# Nanobody variants against a Thioclava LprI-like protein

The target is the lysozyme inhibitor LprI-like N-terminal domain-containing protein from Thioclava.

Target sequence: MRWLMLALLPLTAAYPAAAQDLSVDPDTVHACLKDATGVLPDCIGDAAKACQSQPGGETTPGISACLQGEAQVWDDLLNAQYKGARARMLAQGGTDLADQLLEAQRAWIAFRDADCGLTYAVWGAGSIRTVMASDCYLHKTAQRALELRDLGNME

Starting nanobody, numbered sequentially along the chain: QVQLVESGGGMVQPGGSLRLSCAASGFTGGILAQSWVRRAPGKGPEWVSTIPIHDDSTSYADSVKGRFTISRDNAKNTLYLQMNSLKPEDTALYYCATLYFEGSRLLVHWGQGTQVTVSS

Co-folded model of the target and the binder:
């Protein structure tokens, strides 16, 4: 949780006060995690889309704020799923397996940040680059949370 | 079926003007923004300009600021790029791109491009 949360804070702190009035329903995200099969379900982004229907949510800064709001809920879920997956790896293969999971997670965080940073850079200037990067961050974080949910839960 | 059709390219002398058009059709989901991107011979793509649908925050690459103007006609669903004071370095294949939602997915659709050649 602690080192995972540091990767998110700079993006969420940058938004204007008007965009802070927009809210994402965390229950929509929790239901997606609970009920979805696979790691790329269509429900990723649904909370952001509902947020974007609120006043101000149709503007480019509002769209970004809504995407970042859902991404924050997914990051919280990612951290919870990581803790669960680590406990399962400890039970299955001790500290060696759990430490391999930690190493994989650190590499994944570095990849996400670099790849979404590239998306930001590719879209030039203006508010659209933030939308593209926020969408990148949302989908990668959601997919990883779902991968961690499924890790060691073979049925 | 989504389509983007660019037109208005051609040959002009330095200092001349052209207006590019991009006719959009088949977009049933919400369009977020439209962009112009260009690719000069032997080079990679260069972002030129973006116009969001729902606000006035148009943006431009530094290399075209003050010379190019992006606009839309929402009734015709057509994107425009007015290019003035054209320079040889503006020679490129110009693409329009549409950023849109299909459900909750953010997607990009590209046109085929229109050639602009600036030469004396």

All structures and binding effects here are computed, and none is measured.

## Step 1: p.Pro52Met, p.His54Arg, p.Ser59Leu

Q: In the binder's CDR2, Pro52 grazes target Thr60, His54 rests against target Glu58, and Ser59 hydrogen-bonds to the backbone of target Ala125. Do these changes make a better binder?

A: No, it is predicted to be poorer, so the start remains the parent, the best design so far. No reliable pose emerges to show which change is responsible.

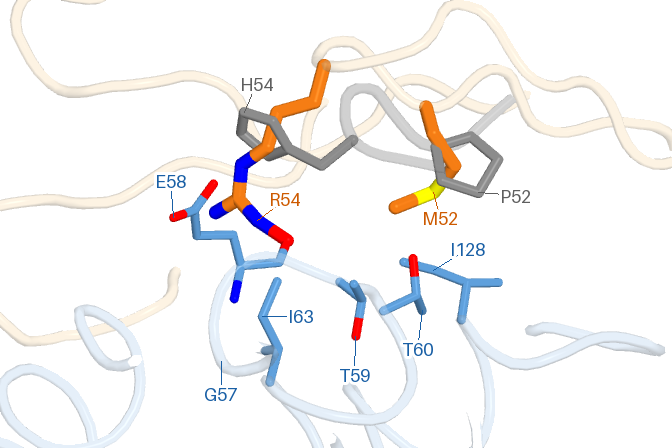
p.His54Arg and p.Pro52Met near target Glu58 and Thr60, with old side chains gray, new ones orange and target residues blue. The close-ups each come from a single predicted structure, whose polar contacts are dashed; the discussion ignores those that don't recur across predictions.

## Step 2: p.Leu32Ile

Q: Leu32 in CDR1 contacts target Ile63, Ile128 and Val131. What happens to binding with isoleucine here?

A: Predicted binding improves, and this becomes the parent. Ile32 keeps only the Ile63 contact, while binder Asp55 and Trp110 newly reach target Thr59 and Trp123, respectively. Branching nearer the backbone may let the whole binder seat better.

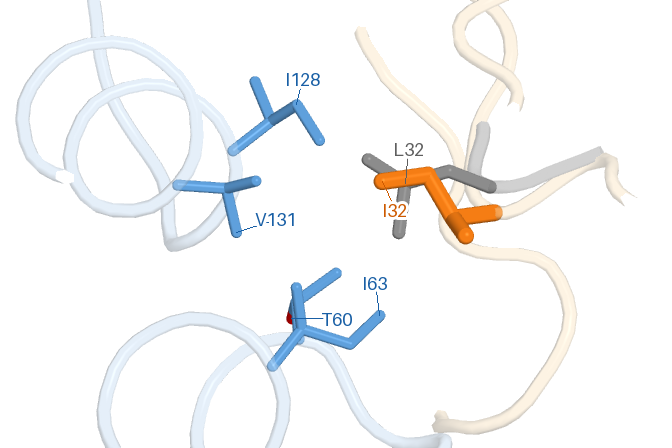
p.Leu32Ile beside target Ile63, Ile128 and Val131.

## Step 3: p.Leu99His, p.Leu106Val

Q: In CDR3, Leu99 lies against target Trp123, Ile128 and Met132, and Leu106 against target Asp135. Would these changes give a firmer hold?

A: Yes, the modelled hold is firmer, and both are kept. His99 retains Trp123 and Ile128, while Val106 adds target Val131 and a backbone hydrogen bond to Asp135. Binder Ser35 and Ala97 reach Trp123, and binder Ser104 shifts its hydrogen bond from target Asp46 to the Ile44 backbone. A closer fit may explain the gain, though neither change is isolated.

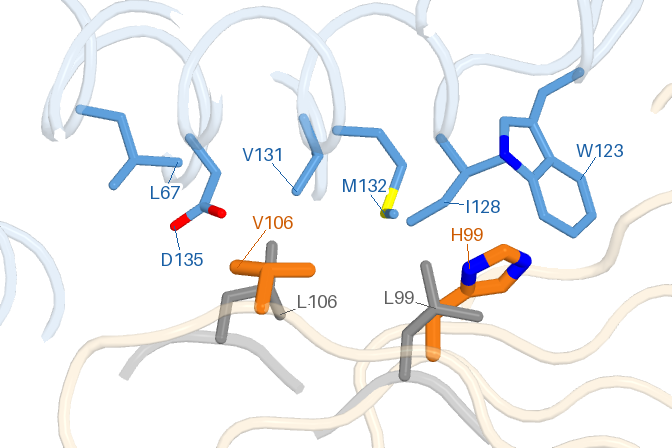
p.Leu106Val and p.Leu99His with target Trp123, Ile128, Val131 and Asp135.

## Step 4: p.Ile32Leu, p.Ala33Tyr, p.Phe101Ile

Q: In this parent, Ile32 touches target Ile63 and Ile128, neighbouring Ala33 also touches Ile128, and CDR3's Phe101 meets target Gln52 and Ile63. True or false: these changes boost affinity.

A: False; predicted affinity falls sharply, with no dependable pose. Leu32 is tolerated in the start, so crowding by Tyr33 or loss of the Phe101 ring seems the likelier cause.

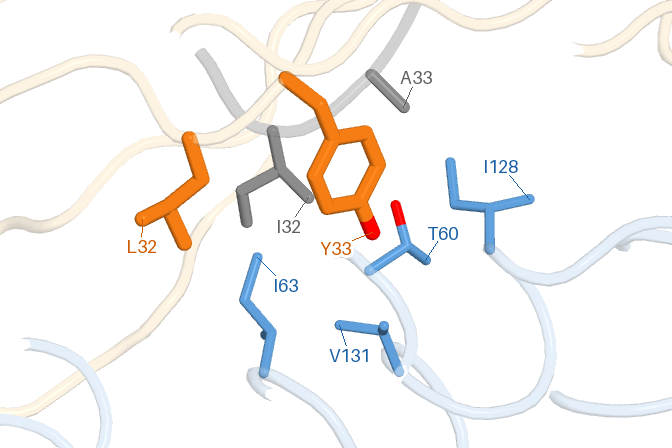
p.Ala33Tyr and p.Ile32Leu near target Ile63 and Ile128.

## Step 5: p.Ile32Ser, p.Val106Tyr

Q: Binder Ile32 sits against target Ile63 and Ile128, and binder Val106 against target Val131 and Asp135. Does this variant gain or lose affinity?

A: It is predicted to lose a great deal, and cannot be placed reliably. Serine may leave a hydrophobic patch uncovered, or tyrosine may be too bulky.

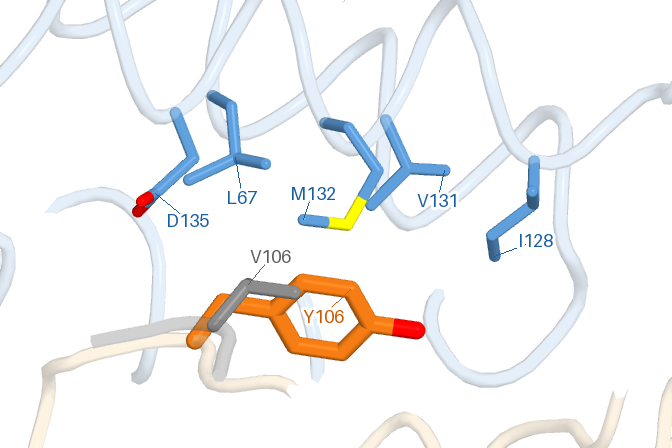
p.Val106Tyr among target Leu67, Val131, Met132 and Asp135.

## Step 6: p.His99Pro

Q: Binder His99 contacts target Trp123 and Ile128. Is the proline version a better binder than the parent?

A: No, it is computed to be poorer. Pro99 keeps both contacts, but binder Ser35 and Ala97 leave Trp123, and binder Ser104 switches back to target Asp46. Proline restricts the backbone and lacks an amide hydrogen, which may distort the base of CDR3.

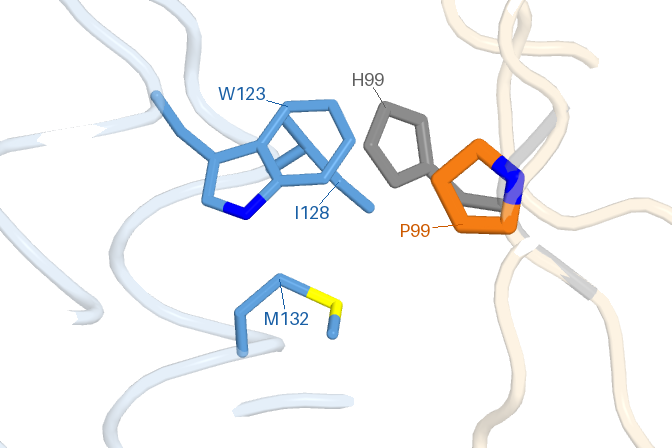
p.His99Pro beside target Trp123, Ile128 and Met132.

## Step 7: p.His99Val, p.Val106Leu

Q: Binder His99 meets target Trp123 and Ile128, while binder Val106 meets target Val131 and Asp135. How does binding respond when both change?

A: Predicted binding stays about level, and the parent stands. Val99 keeps histidine's partners; Leu106 trades Val131 and the backbone hydrogen bond for target Met132. Binder Ser35 and Ala97 lose Trp123, but binder Ser59 bonds to target Ala125, so gains may offset losses.

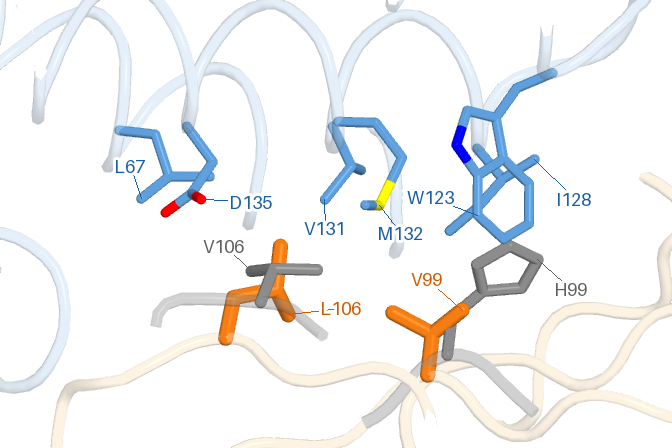
p.Val106Leu and p.His99Val with target Trp123, Ile128, Met132 and Asp135.

## Step 8: p.Gly30Asp, p.His99Phe, p.Val106Leu

Q: Gly30 in CDR1 has no steady partner, binder His99 touches target Trp123 and Ile128, and binder Val106 touches target Val131 and Asp135. Would this variant hold on more firmly?

A: Yes, a firmer hold is predicted, and all three changes carry forward. Asp30 forms a salt bridge with target Lys49, and Phe99 and Leu106 both reach target Met132. Binder Ser104 returns to target Asp46, while binder Arg105 loses its salt bridge to Asp135. The new charge pair, fuller hydrophobic packing or both could account for the gain.

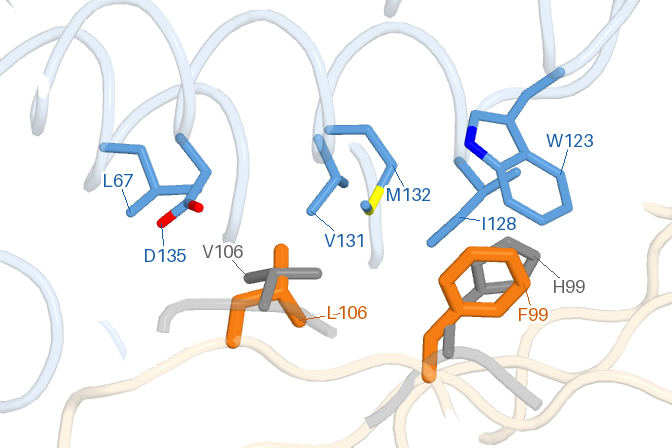
p.Val106Leu and p.His99Phe with target Trp123, Ile128, Met132 and Asp135.

## Step 9: p.Ser104Val

Q: Ser104 in CDR3 lies against target Gly45 and hydrogen-bonds to target Asp46. True or false: valine raises affinity.

A: False; computed affinity goes down. Val104 touches Gly45 and target Lys49, but its side chain cannot hydrogen-bond, which probably matters more at this polar site.

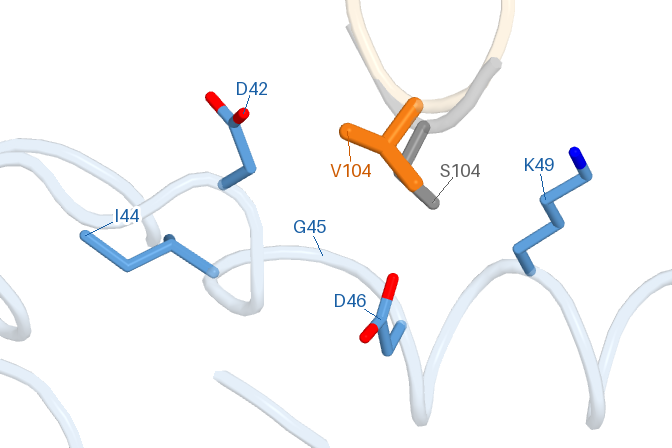
p.Ser104Val near target Gly45, Asp46 and Lys49.

## Step 10: p.Ser59Gly, p.Ser104Asp

Q: Binder Ser59 now only brushes target Ala125 and Gly126, while binder Ser104 bonds to target Asp46. Is affinity gained or lost?

A: A loss is predicted. Gly59 makes no steady contact, and Asp104 puts a negative charge beside Asp46. Repulsion is plausible, though glycine may also loosen CDR2.

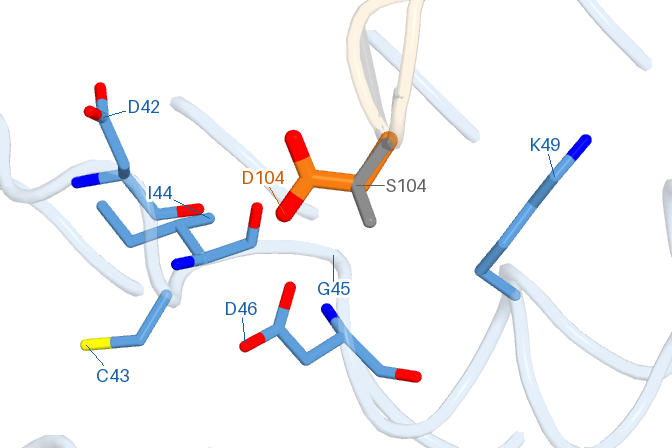
p.Ser104Asp near target Gly45 and Asp46.

## Step 11: p.Asp55Tyr, p.Ser59Arg, p.Phe101Tyr

Q: Asp55 in CDR2 hydrogen-bonds to the backbone and side chain of target Thr60. Binder Ser59 skims target Ala125, and binder Phe101 contacts target Gln52 and Ile63. Is this version a better binder?

A: No, it is predicted to be far poorer, without a trustworthy pose. Losing aspartate's hydrogen bonds is one candidate cause, but all three changes add bulk.

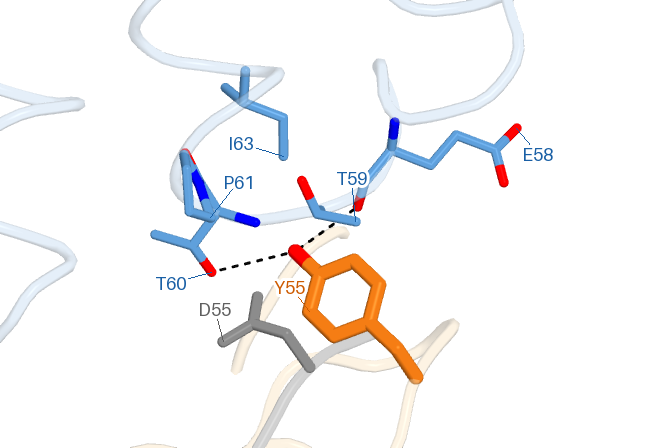
p.Asp55Tyr beside target Thr59, Thr60 and Pro61.

## Step 12: p.Ile32Tyr, p.Pro52Leu

Q: Binder Ile32 nestles against target Ile63 and Ile128, and binder Pro52 against target Thr60. What happens to binding with these replacements?

A: Modelled binding deteriorates greatly, and the pose is uncertain. Tyrosine may overfill its space, or CDR2 may need proline's rigidity.

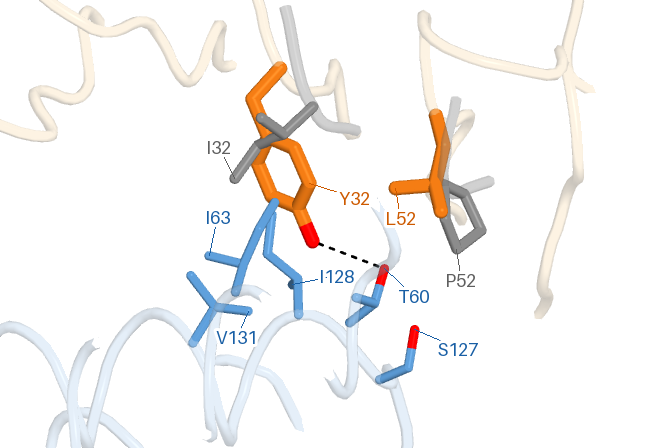
p.Ile32Tyr and p.Pro52Leu near target Thr60, Ile63 and Ile128.

## Step 13: p.Phe101Trp

Q: Binder Phe101 rests on target Gln52 and Ile63. Would tryptophan grip the target more firmly?

A: No, the predicted grip is weaker. Trp101 hydrogen-bonds to Gln52 and touches target Lys49, but leaves Ile63, and binder Asp30 loses its salt bridge to Lys49. The larger ring seems to displace more useful contacts than it adds.

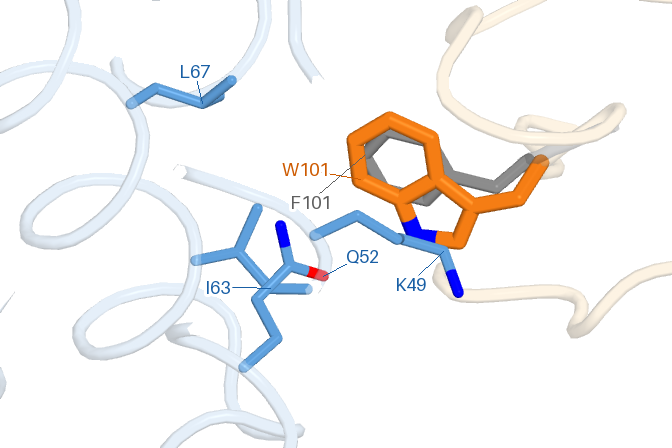
p.Phe101Trp among target Lys49, Gln52 and Ile63.

## Step 14: p.Leu106Gln

Q: Binder Leu106 lies against target Met132 and Asp135. True or false: glutamine boosts affinity.

A: False; predicted affinity drops steeply, and no convincing pose remains. Glutamine is similar in size, so the likely cost is burying a polar amide against the target's helix.

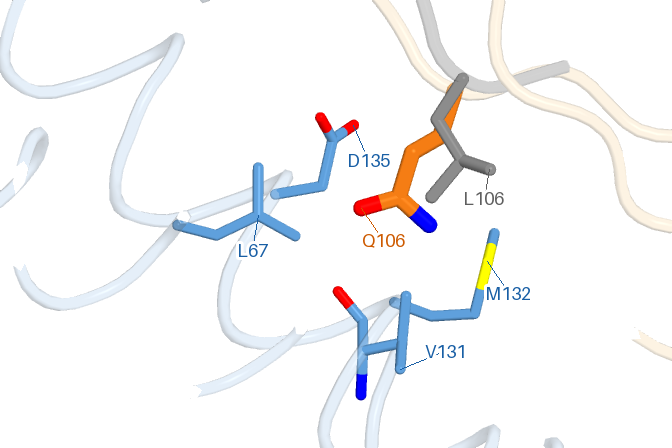
p.Leu106Gln laid onto the parent's pose, with target Leu67, Val131, Met132 and Asp135.

## Step 15: p.Ile32Arg, p.Thr50Arg, p.Phe99Tyr

Q: Binder Ile32, Thr50 and Phe99, one from each CDR, converge on target Ile128. Does this variant gain or lose affinity?

A: A large loss is predicted, with no settled pose. Two long, charged arginines probably suit this hydrophobic patch badly, though tyrosine's share is unknown.

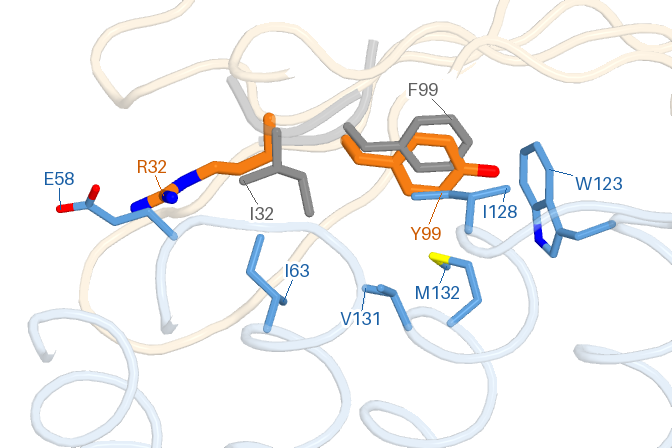
p.Phe99Tyr and p.Ile32Arg around target Ile63, Trp123 and Ile128.

## Step 16: p.Ser57Asp, p.Phe101Met, p.Gly103Arg

Q: Ser57 in CDR2 hydrogen-bonds to target Ser127. In CDR3, Phe101 contacts target Gln52 and Ile63, and Gly103 grazes target Lys49. Does this version bind better than the parent?

A: No, it is expected to bind less well. Asp57 adds a bond to the Ser127 backbone and binder Ser59 engages target Ala125, but Met101 only skims Gln52 and Arg103 finds no steady partner. Lost aromatic packing may outweigh the additions.

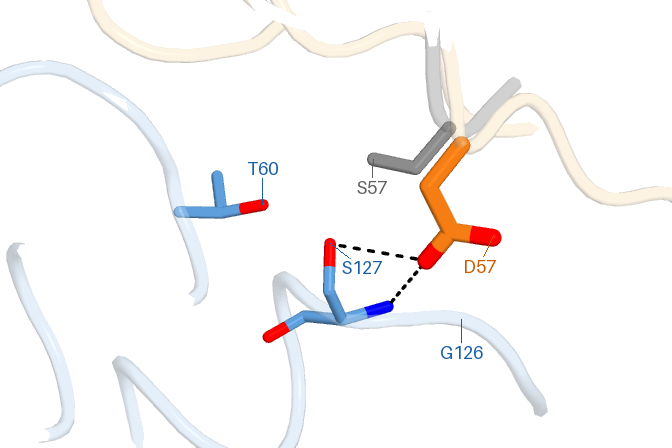
p.Ser57Asp beside target Thr60, Gly126 and Ser127.

## Step 17: p.Phe99Val, p.Ser104Asn, p.Leu106Ile

Q: In CDR3, Phe99 touches target Trp123, Ile128 and Met132, Ser104 bonds to target Asp46, and Leu106 meets target Met132 and Asp135. What do these changes do to binding?

A: Computed binding stays roughly level, so the parent is retained. Asn104 keeps the Asp46 bond and adds others to the backbone of target Asp42 and Ile44, and Ile106 reaches target Leu67. Losses may cancel this: Val99 misses Met132, binder Asp30 loses its salt bridge, and binder Ile32 and Trp110 leave Ile128 and Trp123, respectively.

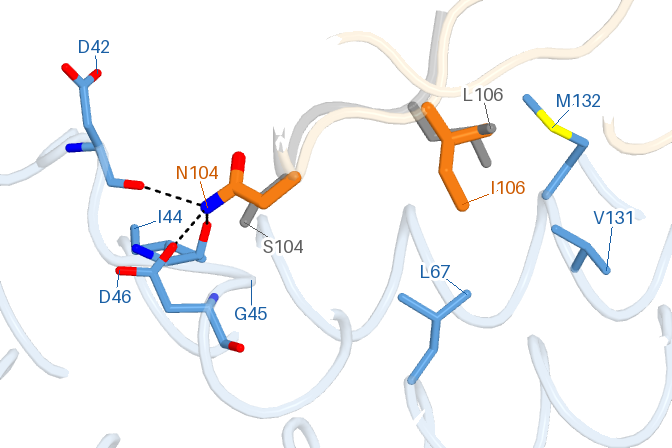
p.Ser104Asn and p.Leu106Ile with target Asp42, Ile44, Asp46, Leu67 and Met132.

## Step 18: p.Ser104Glu

Q: Binder Ser104 touches target Gly45 and bonds to target Asp46. Would glutamate give a firmer hold?

A: No, the modelled hold is less firm. Glu104 keeps the Gly45 contact but replaces the hydrogen bond with a negative charge near Asp46, which probably repels it.

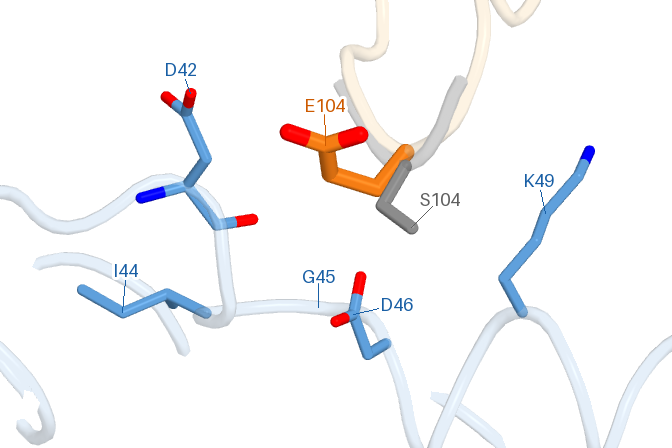
p.Ser104Glu near target Gly45, Asp46 and Lys49.

## What this target wants from a binder

The best design is that of step 8, carrying p.Gly30Asp, p.Leu32Ile and p.Leu99Phe relative to the start. It is predicted to bind far better than the start, with moderate confidence in its modelled interface.

Final sequence: QVQLVESGGGMVQPGGSLRLSCAASGFTGDIIAQSWVRRAPGKGPEWVSTIPIHDDSTSYADSVKGRFTISRDNAKNTLYLQMNSLKPEDTALYYCATFYFEGSRLLVHWGQGTQVTVSS

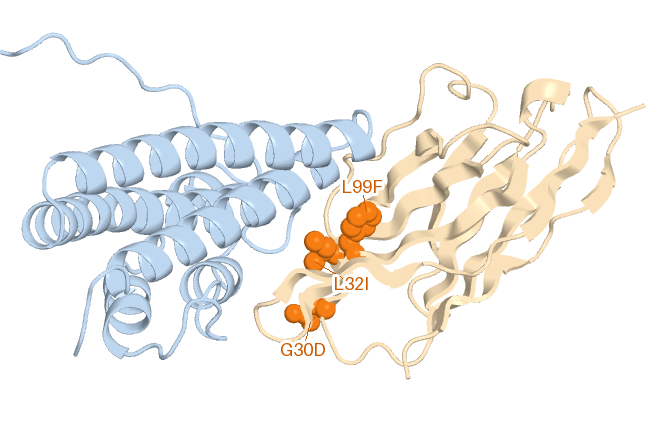
The whole final complex, with the target pale blue, the binder pale orange and side chains that differ from the start as orange spheres.

The predictions favor a hydrophobic core over target Ile63, Trp123, Ile128 and Met132. On the binder, that means isoleucine at 32, phenylalanine at 101 and an aliphatic residue at 106. Position 99 accepts several side chains, with phenylalanine in the best combination.

Around this core, they favor a neutral hydrogen-bond donor at binder position 104, near target Asp46. The best design also pairs binder Asp30 with target Lys49 and binder Asp55 with target Thr60, though neither is tested alone.

Single changes argue against proline at 99, tryptophan at 101, valine or an acid at 104, and glutamine at 106. Combined changes suggest, less certainly, avoiding bulky or charged side chains at binder positions 32, 33 and 50, which face target Ile128.